# Substitutions in a nanobody against a WGR domain-containing protein

The target is a WGR domain-containing protein from Gammaproteobacteria.

Target sequence: MLSTWTKIEPTRNCYRFYAISLADDLFNAYVVSCAWGRIGAKKFRRKVVVFNSLEEAMTKIKYEESLRLKHQYQPA

Starting nanobody, numbered sequentially along the chain: QVQLVESGGGLVQAGGSLRLSCAASGSIYFVLQMGWYRQAPGKERELVAAITINVLIIYADSVKGRFTISRDNAKNTVYLQMNSLKPEDTAVYYCNFRIMDPLSSSTEGVDYWGKGTPVTVSS

Predicted structure:
Amino acid sequence: MLSTWTKIEPTRNCYRFYAISLADDLFNAYVVSCAWGRIGAKKFRRKVVVFNSLEEAMTKIKYEESLRLKHQYQPA
Amino acid sequence: QVQLVESGGGLVQAGGSLRLSCAASGSIYFVLQMGWYRQAPGKERELVAAITINVLIIYADSVKGRFTISRDNAKNTVYLQMNSLKPEDTAVYYCNFRIMDPLSSSTEGVDYWGKGTPVTVSS
Repeated sequence: MLSTWTKIEPTRNCYRFYAISLADDLFNAYVVSCAWGRIGAKKFRRKVVVFNSLEEAMTKIKYEESLRLKHQYQPA
Repeated sequence: QVQLVESGGGLVQAGGSLRLSCAASGSIYFVLQMGWYRQAPGKERELVAAITINVLIIYADSVKGRFTISRDNAKNTVYLQMNSLKPEDTAVYYCNFRIMDPLSSSTEGVDYWGKGTPVTVSS
């Protein structure tokens, strides 16, 4: 599962992306990975958080998606 | 893990057109950028056109107005429409995909390259 978001406001020189993903790993691990940065740049920021339950992982994902909507990102 | 397959090159007369295609297969997670580079004999490889994950498109000055880059996200495919071809466009054309693995700890995308497709423009 991969969810991607962009915020593009040329008059403010804003060209941002945000990506968040979920993967099941061995032994019931749920890995949530975020990546973000400027659209077009080679380098970006990232963070990985591991959860023991799908419910907790999905809660994290939905929270991060709600923040993107609040901050005027669009689904990409 | 990622394979790029290029097609559409060949021999064409000056003023003609070609359409290059490049399809990516394998572990395609998140494509940060797609592009086309070219290398003529005795010259360094140069950027021709690139398209980012949504809307930013960059062209080399020498091809602006003649070449158009486009993508099909559902097929992980990038295209280069080359119109009004000139002998100076003769080169081997290389496809490039920059891909982020969402499960990797890397903070840089990984660049993958095609084998190249030759384009010859005769006068």

All structures and binding effects described here were predicted by computation, not measured in a laboratory.

1. The first step was Q33H, in the binder's CDR1. The starting design had no reliable placement on the target, so Q33 had no known partners. The substitution was disfavored by the calculation and dropped. The histidine variant could not be placed reliably either, leaving no contacts to explain the difference.

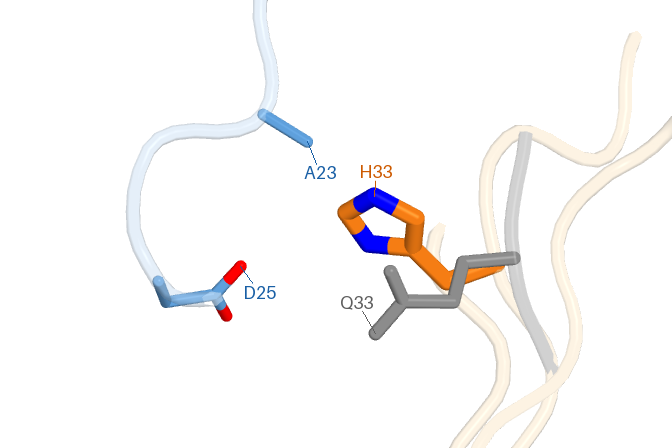
Q33H near target A23 and D25, with the old binder overlaid on the new pose (old side chain gray, new one orange, target residues blue). Only one of the repeated predictions is pictured each time, with dashes for its possible hydrogen bonds; only those that persist from model to model count as bonds in the text.

2. L103Q replaced a CDR3 leucine whose contacts were likewise unknown. Predicted affinity increased, and this variant became the running best. The binder now had a defined pose, with Q103 brushing target S21, L22 and A23. A polar amide may suit this lightly contacted spot better than leucine, which gains little unless it is buried.

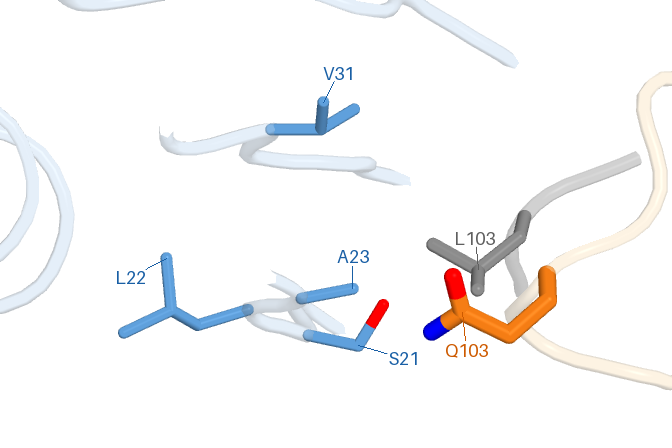
L103Q with target S21, L22, A23 and V31.

3. S105E put an acid in CDR3 where serine had only grazed target R46. Predicted affinity stayed about the same, so serine was retained. The glutamate also just grazed R46 and formed no salt bridge. Opposite charges probably gain little from mere proximity when both are free to face water.

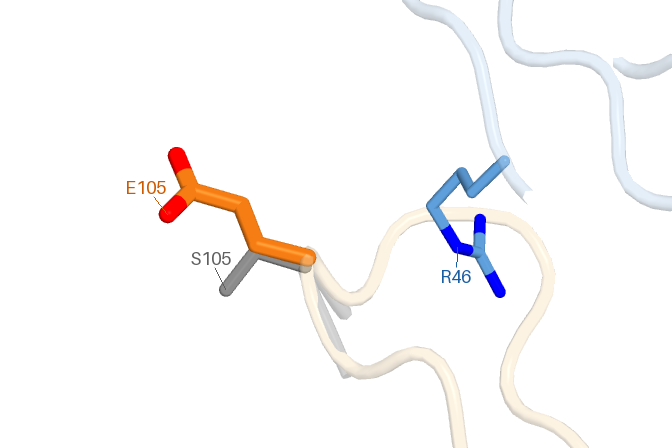
S105E beside target R46.

4. G109K altered a CDR3 glycine whose backbone was hydrogen-bonded to the backbone of target K42. The substitution was predicted to impair binding severely and was discarded. No dependable pose remained. A long side chain may have crowded this close backbone pairing, and its positive charge may have been repelled by target K42 and K43.

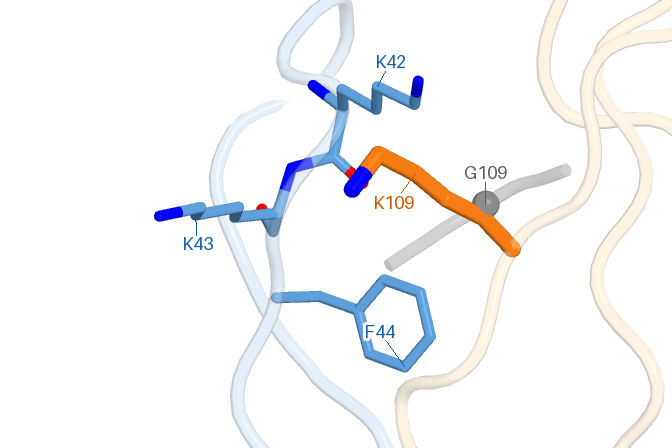
G109K, overlaid on the earlier pose, with target K42, K43 and F44.

5. P102L changed a CDR3 proline that rested against target S21 and made a backbone hydrogen bond to target R46. The calculation disfavored it, and proline stayed. Leucine kept the hydrogen bond but leaned on target L2 instead. Binder T107 gained contact with target R46, while binder I53 lost target T6. The proline ring may have been holding the loop in a useful shape.

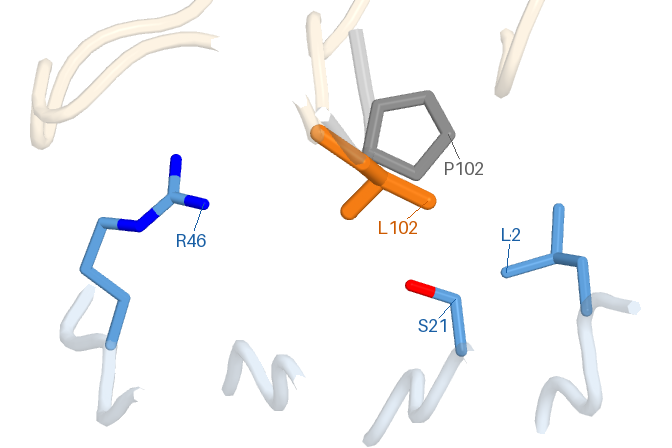
P102L with target L2, S21 and R46.

6. E108K reversed the charge of a CDR3 glutamate that lay against target K43 and formed a salt bridge with it. Predicted affinity decreased, so the running best was unchanged. The binder adopted a different pose, in which K108 only skimmed target P75. Repulsion from the target's lysine-bearing loop is a likely cause.

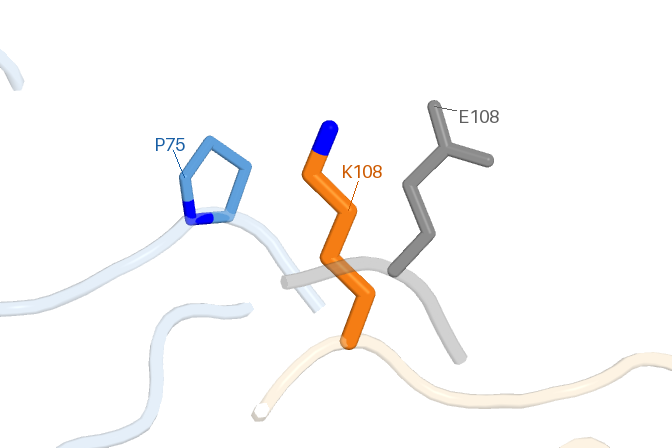
E108K near target P75, with the old binder overlaid on the new pose.

7. In CDR2, T52L replaced a threonine that touched target I39. It was predicted to improve binding greatly and was carried forward alongside Q103. Leucine covered both I39 and G40 of that target loop, and binder V55 reached target A76. Binder E108 moved its salt bridge from target K43 to K42, while binder F30 left target F17. The larger nonpolar side chain probably fitted the hydrophobic loop better, although the wider adjustment may have contributed.

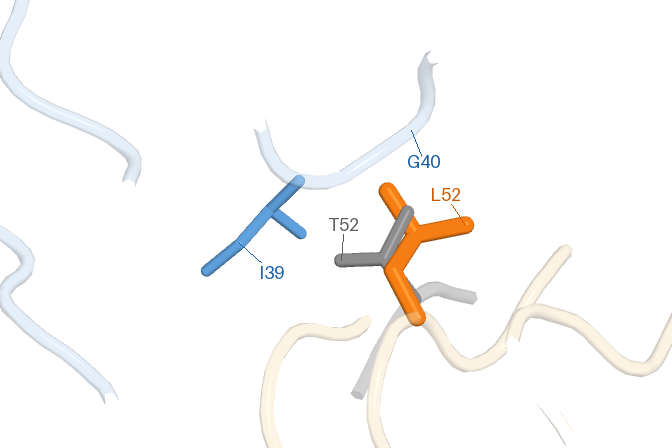
T52L with target I39 and G40.

8. L32I swapped one isomer for another in CDR1, where leucine sat against target F17 and F44. The substitution was predicted to be harmful and was not kept. Isoleucine held no lasting contact with the target, and a new hydrogen bond from binder S104 to target R46 did not compensate. Isoleucine branches closer to the backbone, which may have kept it from reaching the aromatic rings.

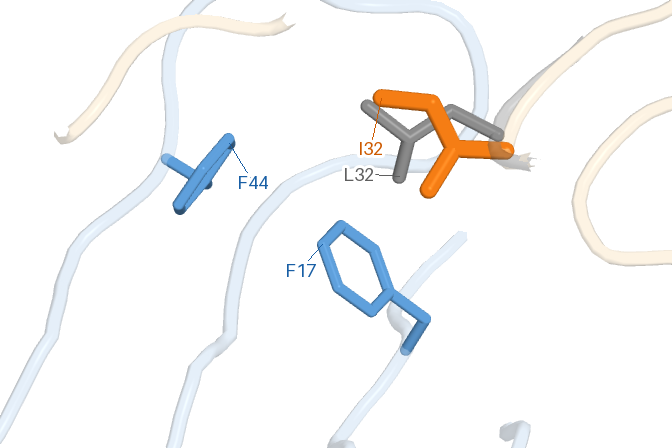
L32I with target F17 and F44.

9. N54G removed the side chain of a CDR2 asparagine that had no persistent target partner. This was predicted to be harmless but brought no gain, so asparagine remained. Glycine found no partner either, and the neighboring binder I53 lost its contact with target T6. The side chain at position 54 apparently contributed little.

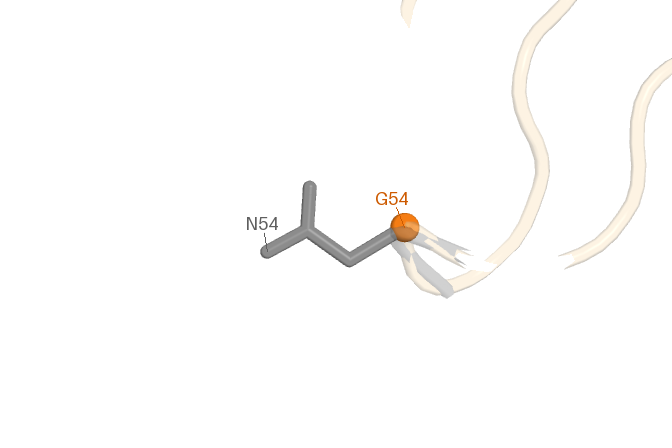
N54G, with no target residue close enough to be drawn.

10. The binder's glutamate 108, now lying against target K42 and K43 and salt-bridged to K42, was replaced in E108N. The calculation disfavored the substitution, and glutamate stayed. The shorter, neutral asparagine made only glancing contact with target K42, K43 and F44. Together with step 6, this suggested that the position benefits from both reach and negative charge.

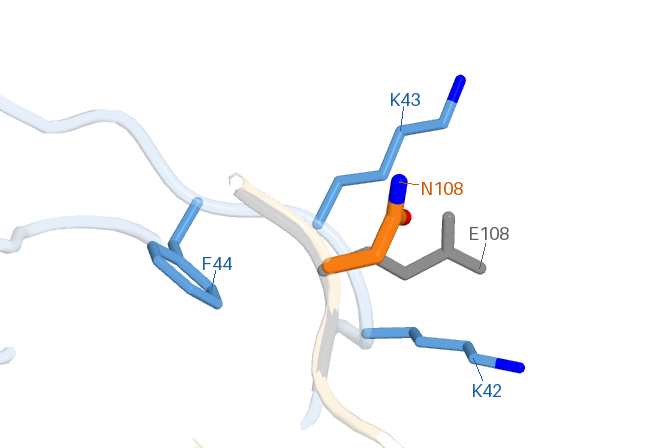
E108N with target K42, K43 and F44.

11. F30M exchanged a CDR1 ring that lay on target L2 and T4 for a flexible nonpolar chain. Predicted affinity was essentially unchanged, and the running best kept phenylalanine. Methionine settled against target L2, F17 and A19, so hydrophobic contact seemed possible without a ring. Binder E108 lost its salt bridge to target K42 at no net cost, a caution against judging a design by any single contact.

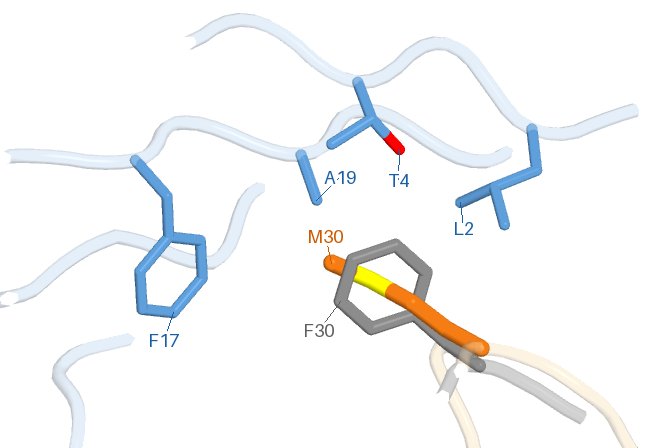
F30M with target L2, T4, F17 and A19.

12. F30Q put an amide in place of the same binder phenylalanine, which still touched target L2 and T4. Predicted affinity fell sharply, and the variant was set aside. The binder could no longer be positioned with confidence. Glutamine is close in size to the tolerated methionine, so its polarity was probably what suited this largely nonpolar patch so poorly.

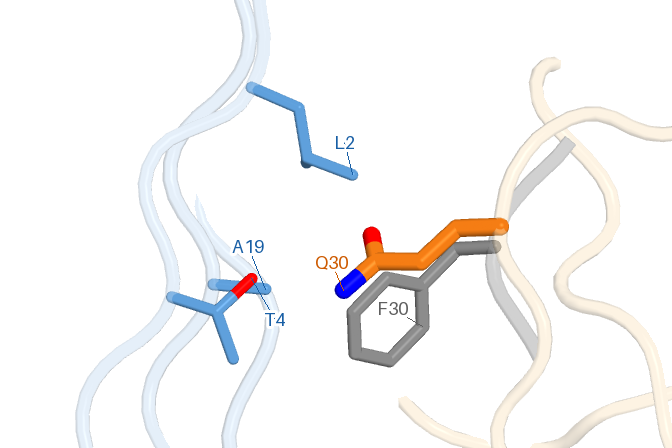
F30Q, overlaid on the earlier pose, with target L2, T4 and A19.

13. L52N replaced the CDR2 leucine covering target I39 and G40 with a polar residue of similar shape. It was predicted to impair binding, so leucine was retained. Asparagine touched the same target residues, binder L56 gained target I39, and binder P102 lost target S21. As with the original threonine, a polar group probably gave up water here without finding a good partner in return.

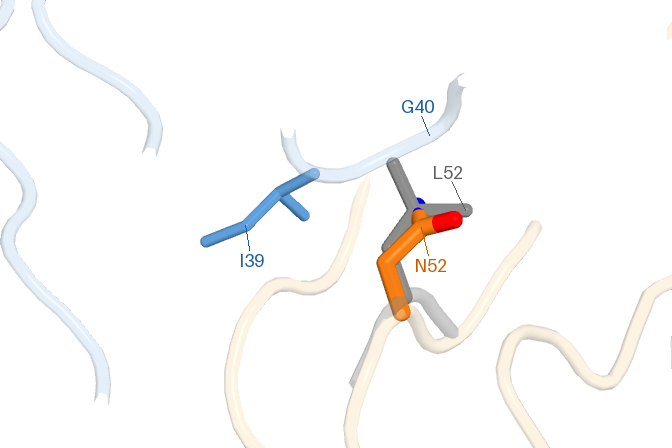
L52N with target I39 and G40.

14. D101E lengthened a CDR3 acid whose backbone was hydrogen-bonded to target R46. The substitution was predicted to be helpful and joined L52 and Q103 in the running best. Glutamate kept that bond while its neighbors rearranged. Binder Y29 gained a hydrogen bond to target S21, binder Q103 traded its bond to S21 for a backbone bond to R46, and binder S104 met target V48. Binder P102 lost its contacts with target S21 and S33. The benefit was probably indirect, arising from the loop's shape.

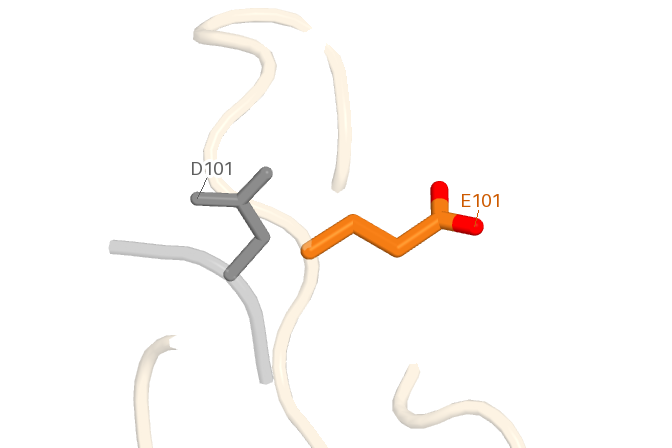
D101E, with no target residue close enough to be drawn.

15. L52P introduced proline in CDR2, where leucine now rested on target I39. The calculation strongly disfavored it, and leucine stayed. No trustworthy pose emerged. Although nonpolar, proline has little reach, lacks a backbone NH and restricts the chain, so it may have distorted the beginning of CDR2.

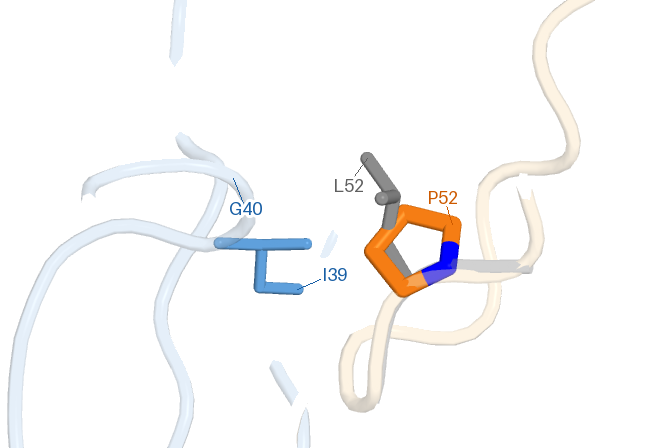
L52P, overlaid on the earlier pose, with target I39 and G40.

16. At the base of CDR3, R98P replaced an arginine that lay alongside target K42. Predicted affinity dropped steeply, and the substitution was abandoned. The model gave no settled arrangement for the complex. Proline may have disrupted the strand that supports CDR3, but this step could not separate that effect from the loss of the arginine's contact.

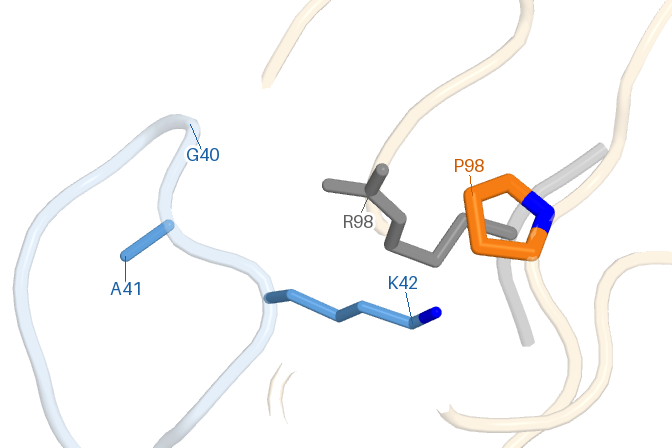
R98P, overlaid on the earlier pose, with target G40, A41 and K42.

17. E101Q removed the charge from the CDR3 glutamate whose backbone bonded to target R46. The calculation was roughly indifferent, so glutamate remained. Glutamine preserved the bond, and binder F30 shifted from target L2 to M1. Since glutamine matched glutamate and aspartate had done less well, side-chain length appeared to matter more than charge.

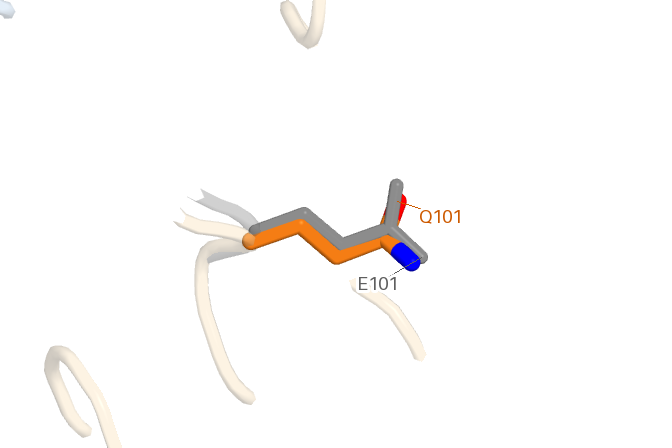
E101Q, with no target residue close enough to be drawn.

18. Y29W enlarged the CDR1 tyrosine that was hydrogen-bonded to target S21. It was predicted to be harmful and was not adopted. Tryptophan kept a bond to S21 and spread over target S21, S33, C34 and A35, while binder F30 and M100 gained target F17. However, binder M100, E101 and Q103 lost their hold on target R46, with binder S104 making a backbone bond there instead. The bulkier ring may have gained its contacts by displacing CDR3.

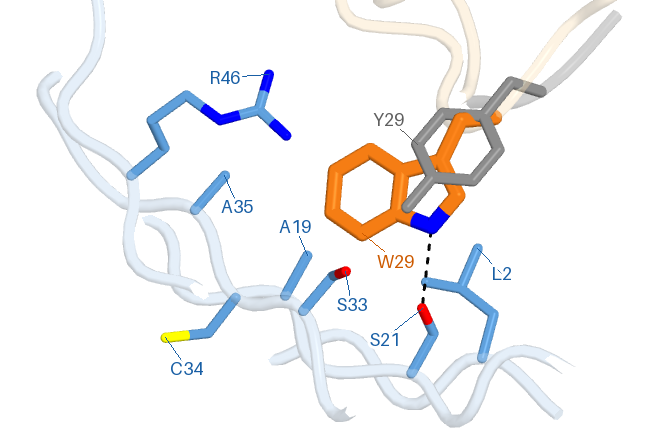
Y29W with target L2, A19, S21, S33, C34, A35 and R46.

The best design overall was the one from step 14, carrying T52L, D101E and L103Q. It had a confidently modelled interface and was predicted to bind far better than the starting nanobody.

Final sequence: QVQLVESGGGLVQAGGSLRLSCAASGSIYFVLQMGWYRQAPGKERELVAAILINVLIIYADSVKGRFTISRDNAKNTVYLQMNSLKPEDTAVYYCNFRIMEPQSSSTEGVDYWGKGTPVTVSS

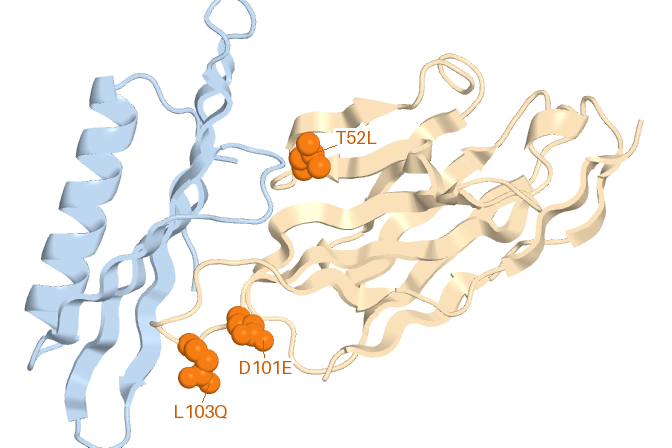
The final complex, with the target pale blue, the binder pale orange and the side chains that differ from the start as orange spheres.

Against this target, the predictions favored well-fitted nonpolar side chains in CDR1 and CDR2. These were phenylalanine or methionine at binder position 30, near target L2 and A19; leucine at 32, against target F17 and F44; and leucine at 52, against target I39. Binder I53, V55, L56 and M100 added further nonpolar contact but were never varied. At binder position 29, tyrosine was preferred to tryptophan as the partner for target S21.

Along target K42 to R46, the predictions favored a CDR3 able to make backbone hydrogen bonds, with acids near the lysines. Binder E101, Q103 and S106 bonded through backbone to target R46, while binder T107 and G109 paired with target F44 and K42. Binder E108 and D111 formed salt bridges with K42, and binder R98 lay beside it. The preferred loop had glutamate or glutamine at 101, proline at 102, glutamine at 103, glutamate at 108 and glycine at 109. Positions 54 and 105 tolerated the substitutions tried.

The predictions argued against polar residues at binder positions 30 and 52, isoleucine at 32, histidine at 33, proline at 52 or 98, lysine at 108 or 109, and extra bulk that loosened CDR3's hold on target R46.